# Nanobody mutations against a DUF6894 domain-containing protein

The target is a DUF6894 domain-containing protein from Hyphomicrobiales.

Target sequence: MTHYFIDTFDGMLDVRDGIGAEFASYDRACAEARRAVRDMIRDYTDDGGSRPISVSVRNRDGKTVYALRLDLSESFDRDD

Starting nanobody, numbered sequentially along the chain: QVQLQESGGGLVQAGGSLRLSCAASGYSFRILNWGWYRQAPGKEREFVAAILFFGSTLYADSVKGRFTISRDNAKNTVYLQMNSLKPEDTAVYYCAASRDLSGPPDYWGQGTQVTVSS

Predicted complex (target, then binder):
Amino acid sequence: MTHYFIDTFDGMLDVRDGIGAEFASYDRACAEARRAVRDMIRDYTDDGGSRPISVSVRNRDGKTVYALRLDLSESFDRDD
Amino acid sequence: QVQLQESGGGLVQAGGSLRLSCAASGYSFRILNWGWYRQAPGKEREFVAAILFFGSTLYADSVKGRFTISRDNAKNTVYLQMNSLKPEDTAVYYCAASRDLSGPPDYWGQGTQVTVSS
């Protein structure tokens, strides 16, 4: 078990994980962070524009050891 | 704005159970850290329990094994199941949300009274 911290940004708020959690491995912590991005997409509002969502994993030394950023963009060609 | 409303408080006999609810509105319910705090008459507000985005939970030593925090993302609601209640659990219970649990909560509810009679 290894202790990691997972910070998130859902396009509206930054949430810093000051507590962390025990994970079976680095790969398990990254998988949980990746799932977090998928879950945040589910909550994403359709109010327009491009908004990044992101997650990062920090180790006990405060070093970021994994990061994932997703950017949404839309393109319109109006049909009158 | 994140807004919080507690419910479920009341009067209960020692050894009994109550379930508190915290209905949340606004942004970022899924990623915020959610917690319960309590304040007994004449005492400082104290931490009771917290639940993080990934399901990790924290409990004050005085409530471990008796209280369970949980959440329902579909209903934007946080719960505190309180079992084996003792007179010393009597307090106003507050729901709170934090962007960083290492500091004070960013958002607070109005509180709900829990009274445990002997």

Every structure and effect reported here is predicted by a model rather than measured.

## Ser28→Asp and Leu58→Ile

This mutant greatly underperforms the starting nanobody, the initial reference, in silico. In the reference, CDR1's Ser28 hydrogen-bonds to target Asp10 and touches Leu13, while CDR2's Leu58 rests on target Ile19. The mutant cannot be placed reliably. Repulsion from Asp10 is plausible, but either mutation could be responsible.

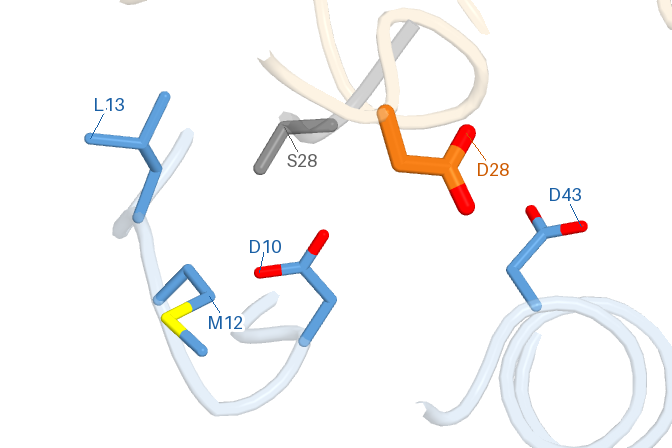
Ser28→Asp overlaid on the reference pose, with the old side chain gray, the new one orange, and target Asp10, Met12, Leu13 and Asp43 blue. Only one of the repeated predictions is pictured each time, with dashes for its possible hydrogen bonds; the text counts only contacts that most of the models share.

## Arg99→Met and Tyr107→Phe

These CDR3 mutations perform on par with the reference and are not kept. Met99 preserves arginine's hydrogen bond to target Arg16, which joins the two backbones and needs no particular side chain. Both new residues pack against target Leu13, which Tyr107 only grazed, without net benefit.

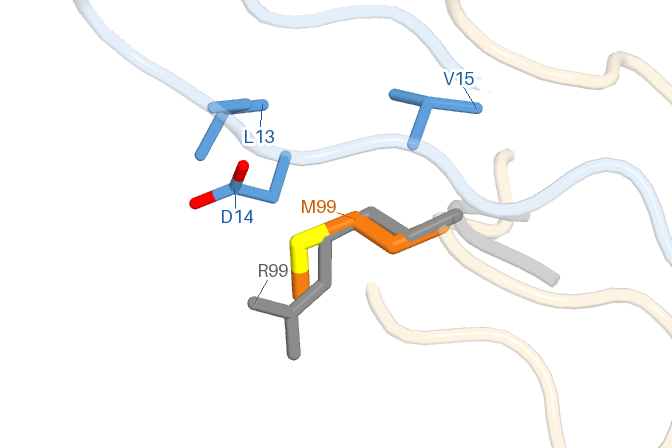
Arg99→Met beside target Leu13, Asp14 and Val15.

## Asp100→Thr

The mutant underperforms by a wide margin. Asp100, in CDR3, lies against target Arg16 and forms a salt bridge with it. Neutral threonine cannot supply that pairing, which may explain why no dependable pose emerges.

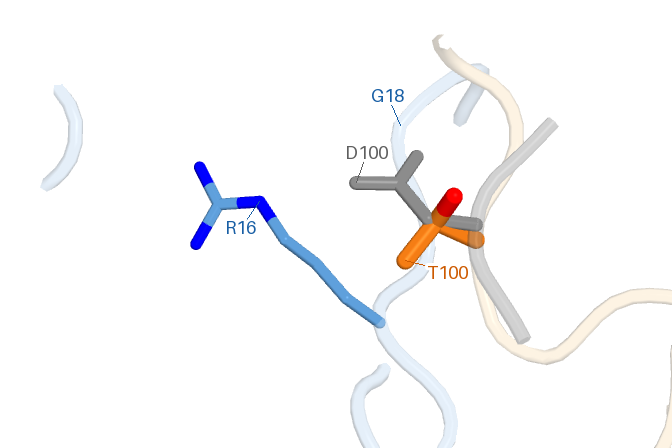
Asp100→Thr overlaid on the reference pose, near target Arg16 and Gly18.

## Arg30→Tyr

In silico, this CDR1 mutant matches the reference, which stays. Arg30 forms a salt bridge with Asp43 on the target's helix but also approaches the like-charged Arg42. Tyrosine gives up both, instead contacting target Ala36 and hydrogen-bonding to Asp39. The salt bridge appears replaceable.

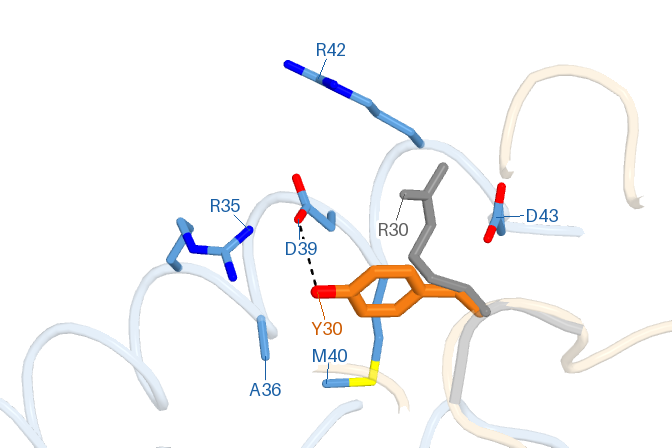
Arg30→Tyr beside target Ala36, Asp39, Arg42 and Asp43.

## Tyr27→Trp and Arg99→Tyr

Together these underperform severely. In the reference, CDR1's Tyr27 leans on target Met12, and Arg99 bonds to the backbone of target Arg16. The mutant's placement is uncertain. The bulkier rings may fit poorly, but their effects cannot be separated.

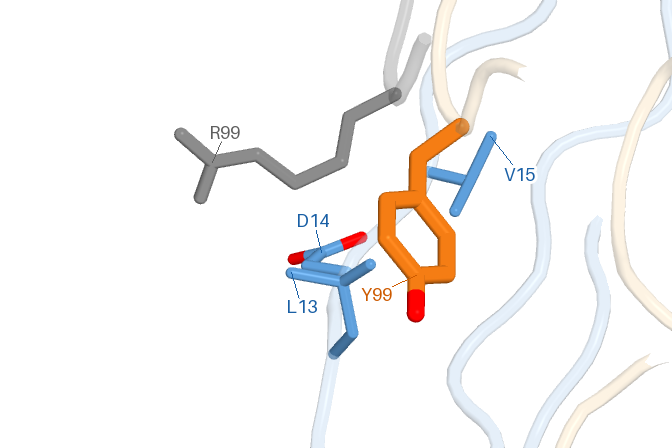
Arg99→Tyr near target Leu13, Asp14 and Val15.

## Ser28→Tyr and Ile31→Gly

This CDR1 pair heavily underperforms the reference. Ile31 nestles among target Thr8, Asp10, Val15 and Met40, and glycine has no side chain to fill that space. Tyrosine, meanwhile, replaces the small serine bonded to target Asp10. Either change could account for the lack of a credible pose.

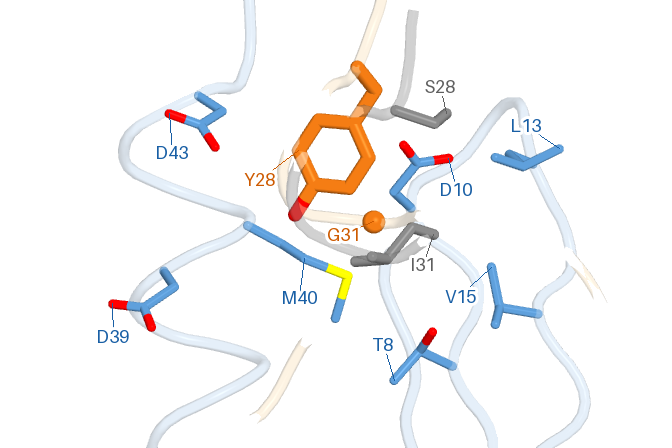
Ser28→Tyr and Ile31→Gly among target Thr8, Asp10, Leu13, Val15 and Met40.

## Ile31→Asn

This single mutation also underperforms drastically, with no trustworthy pose. Asparagine is near isoleucine in size but polar. The site beside target Val15 and Met40 therefore seems to need hydrophobic bulk, which neither asparagine nor glycine offers.

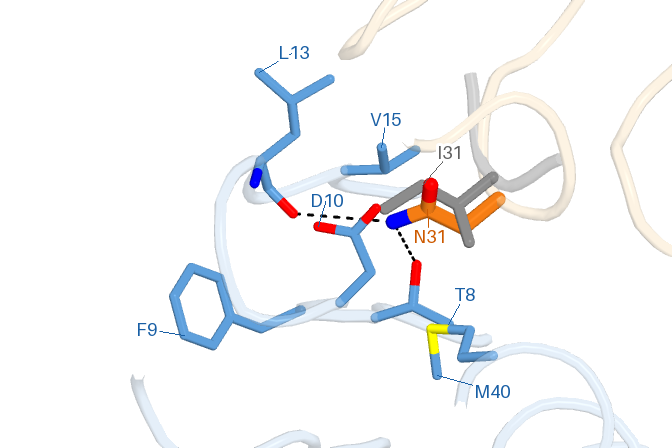
Ile31→Asn near target Thr8, Asp10, Val15 and Met40.

## Asn33→Ile and Phe53→Tyr

The double mutant outperforms in silico and becomes the reference. In CDR1, Asn33 hardly reached the target, whereas isoleucine packs against the nonpolar Val15 on a target strand. In CDR2, Tyr53 keeps phenylalanine's contact with target Ala36, loses Thr8 and hydrogen-bonds to Asp39.

Elsewhere, nanobody Ser56 gains a hydrogen bond to the target's Gly20 backbone, Arg99 a salt bridge with target Asp14, and Tyr107 contact with target Leu13. This comparison cannot assign credit to either mutation.

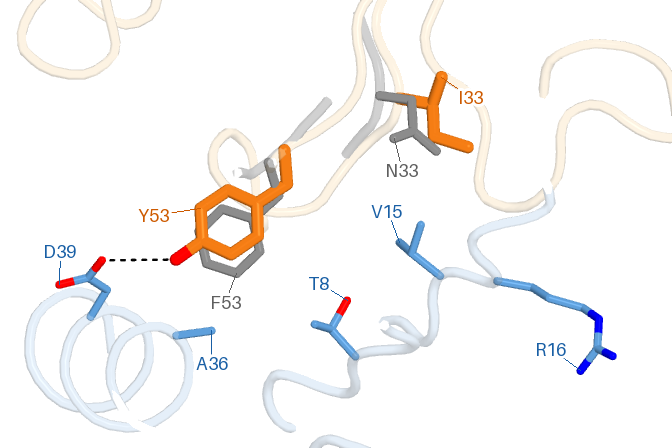
Asn33→Ile and Phe53→Tyr with target Thr8, Val15, Arg16, Ala36 and Asp39.

## Ser28→Asp

Tested alone on the new reference, aspartate underperforms sharply. Position 28 loses target Asp10 and Leu13 and ends up beside another acid, target Asp43. The nanobody's Arg99 salt bridge and Tyr107 contact also disappear. A negative charge seems ill suited to these acidic surroundings.

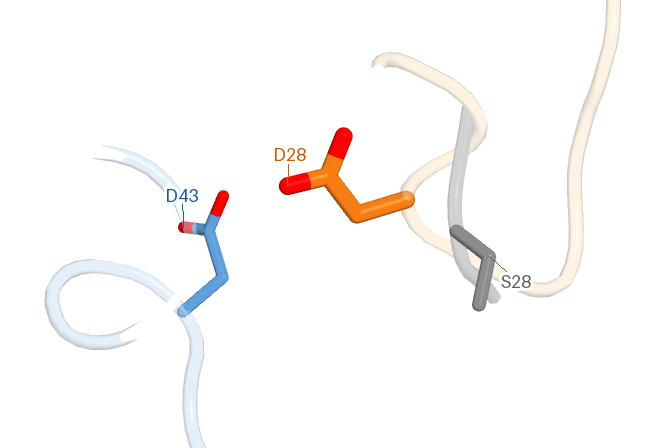
Ser28→Asp near target Asp43, with the reference nanobody overlaid on the new pose.

## Ser56→Gly

This CDR2 mutant underperforms the reference. Serine's hydrogen bond to the target's Gly20 backbone is lost, and glycine only brushes that stretch. Nanobody Leu52 picks up contact with Gly20, apparently too little to compensate.

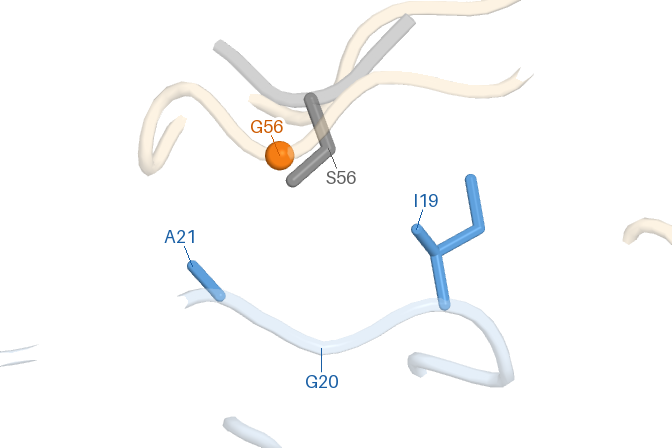
Ser56→Gly beside target Ile19, Gly20 and Ala21.

## Arg30→Leu

Leucine outperforms arginine in silico and is carried forward. It gives up the salt bridge to target Asp43, keeps contact with Asp39 and reaches Met40. Nanobody Ile31 also gains target Phe9, while Tyr107 leaves Leu13. Since tyrosine missed Met40 and brought no gain on the earlier reference, hydrophobic packing on that methionine is a likely explanation.

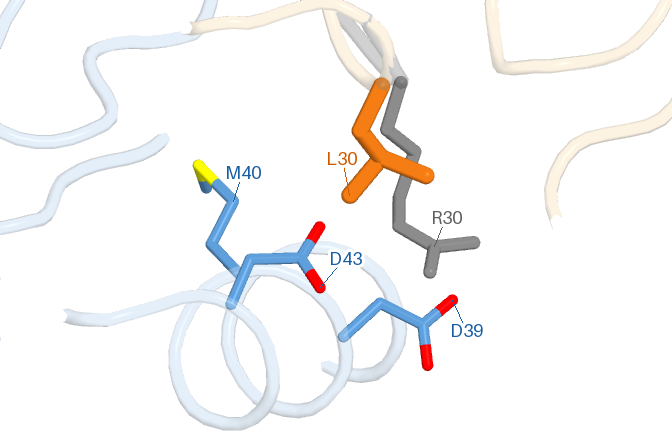
Arg30→Leu against target Asp39, Met40 and Asp43.

## Ser28→Asn

The mutant underperforms the Leu30 reference. Asparagine still touches target Leu13 but loses the hydrogen bond to Asp10. Even an uncharged polar replacement falls short, suggesting that serine's small size and hydroxyl placement matter.

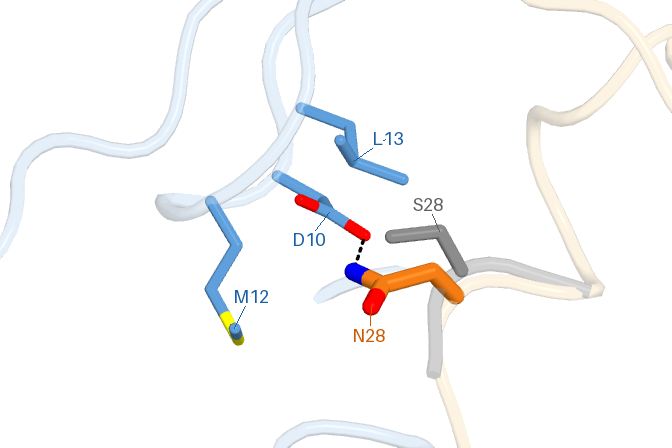
Ser28→Asn near target Asp10, Met12 and Leu13.

## Ser56→Ala and Leu58→Phe

In silico, this CDR2 pair underperforms. Phe58 rests on target Ile19 as leucine did, while Ala56 loses the hydrogen bond to target Gly20. The glycine result points toward the missing hydroxyl, although the larger ring may contribute.

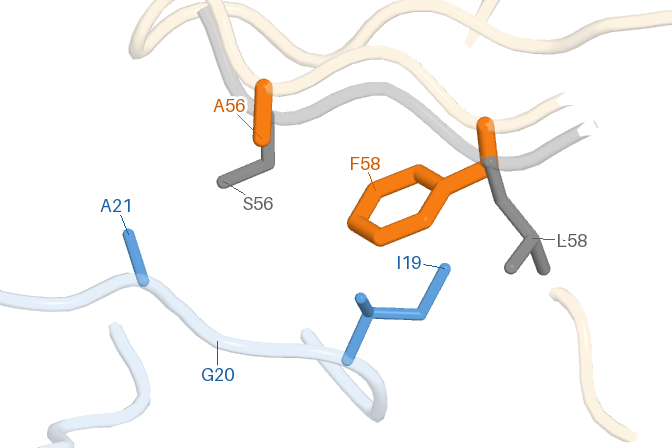
Ser56→Ala and Leu58→Phe along target Ile19, Gly20 and Ala21.

## Tyr53→Phe

This reversion performs about level with the reference, so tyrosine stays. Phenylalanine drops hydrogen bonds to target Arg35 and Asp39 but remains against Ala36. The hydroxyl thus seems dispensable here, hinting that Ile33 mattered more in the earlier pair.

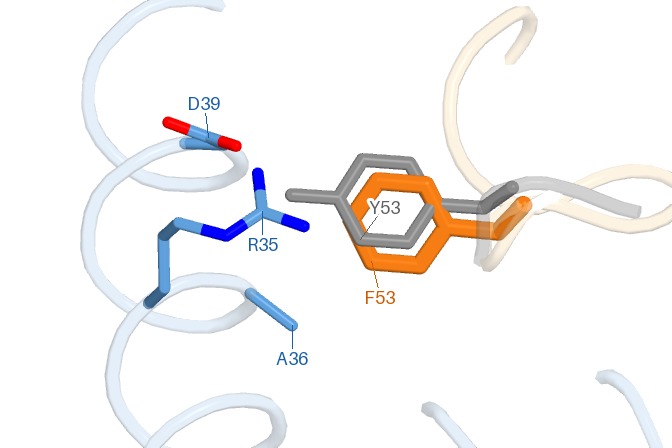
Tyr53→Phe beside target Arg35, Ala36 and Asp39.

## Leu52→Asn

This CDR2 mutant outperforms the reference and replaces it. Leucine simply lay against Asp17 and Ile19 in a target loop. Asparagine keeps the Ile19 contact and hydrogen-bonds to Asp17 and the Gly20 backbone, probably satisfying polar groups that leucine could only cover. Nanobody Phe54 also trades target Ala36 for Ala21 and Phe23, while Ile31 loses target Phe9.

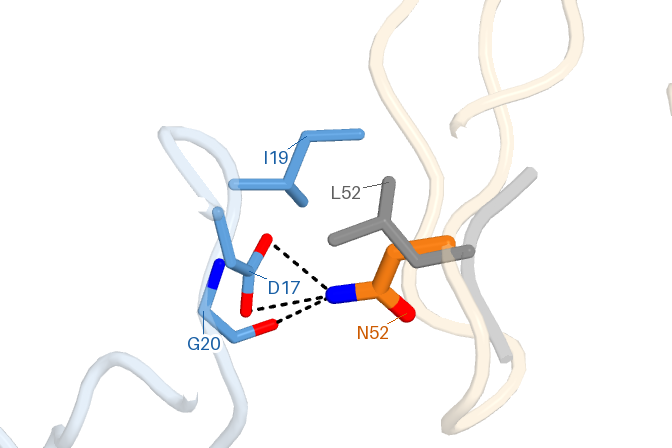
Leu52→Asn with target Asp17, Ile19 and Gly20.

## Tyr53→Phe and Leu101→Asn

The pair performs comparably to the reference and is not adopted. Phe53 loses the hydrogen bond to target Asp39 but packs against Thr8, Ala36 and Asp39. In CDR3, position 101 exchanges contact with target Ile19 for a hydrogen bond to the Gly18 backbone. Nanobody Phe54 returns from target Ala21 and Phe23 to Ala36. These exchanges appear to balance.

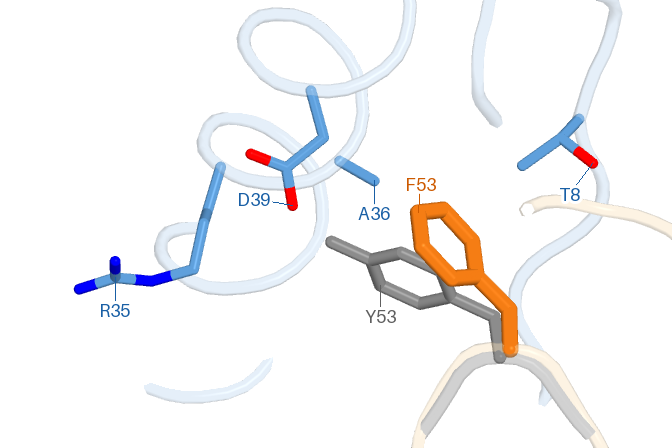
Tyr53→Phe near target Thr8, Arg35, Ala36 and Asp39.

## The resulting design

The best design carries Arg30→Leu, Asn33→Ile, Leu52→Asn and Phe53→Tyr. It far outperforms the starting nanobody in silico, and its interface is predicted with confidence.

Final sequence: QVQLQESGGGLVQAGGSLRLSCAASGYSFLILIWGWYRQAPGKEREFVAAINYFGSTLYADSVKGRFTISRDNAKNTVYLQMNSLKPEDTAVYYCAASRDLSGPPDYWGQGTQVTVSS

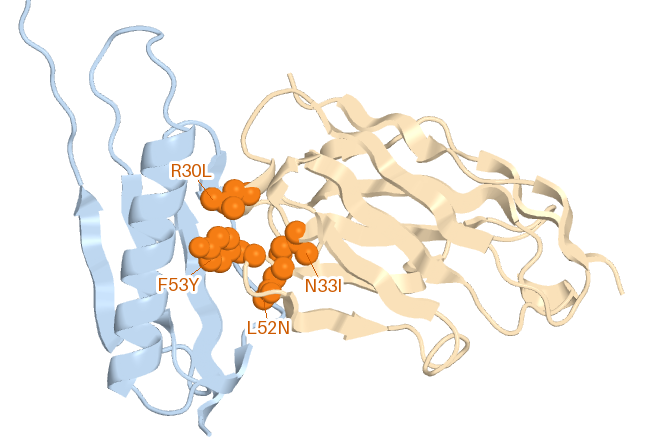
The final complex, with the target pale blue, the nanobody pale orange and side chains that differ from the start as orange spheres.

## What this target wants from a binder

The predictions favor hydrophobic side chains around target Val15 and Met40, supplied by nanobody Leu30, Ile31 and probably Ile33. Nanobody Tyr27 and Leu32 cover target Met12 and Leu13, and Phe54 covers target Ile6, Ala21 and Phe23, although none of these is tested alone. At nanobody position 53, tyrosine and phenylalanine serve about equally against target Ala36.

The target's loops favor compact polar partners: nanobody Ser28 for target Asp10, Asn52 for Asp17 and the Gly20 backbone, and Ser56 for that same backbone. Aspartate is preferred over threonine at nanobody position 100, beside target Arg16, though the final model shows contact without the original salt bridge. Nanobody positions 99 and 101 tolerate some change.

The predictions argue against an acidic or larger residue at nanobody position 28, glycine or a polar residue at 31, and removing the hydroxyl at 56. Extra contacts alone do not ensure better predicted binding, and the gains appear to come from matching each side chain to the surface it faces.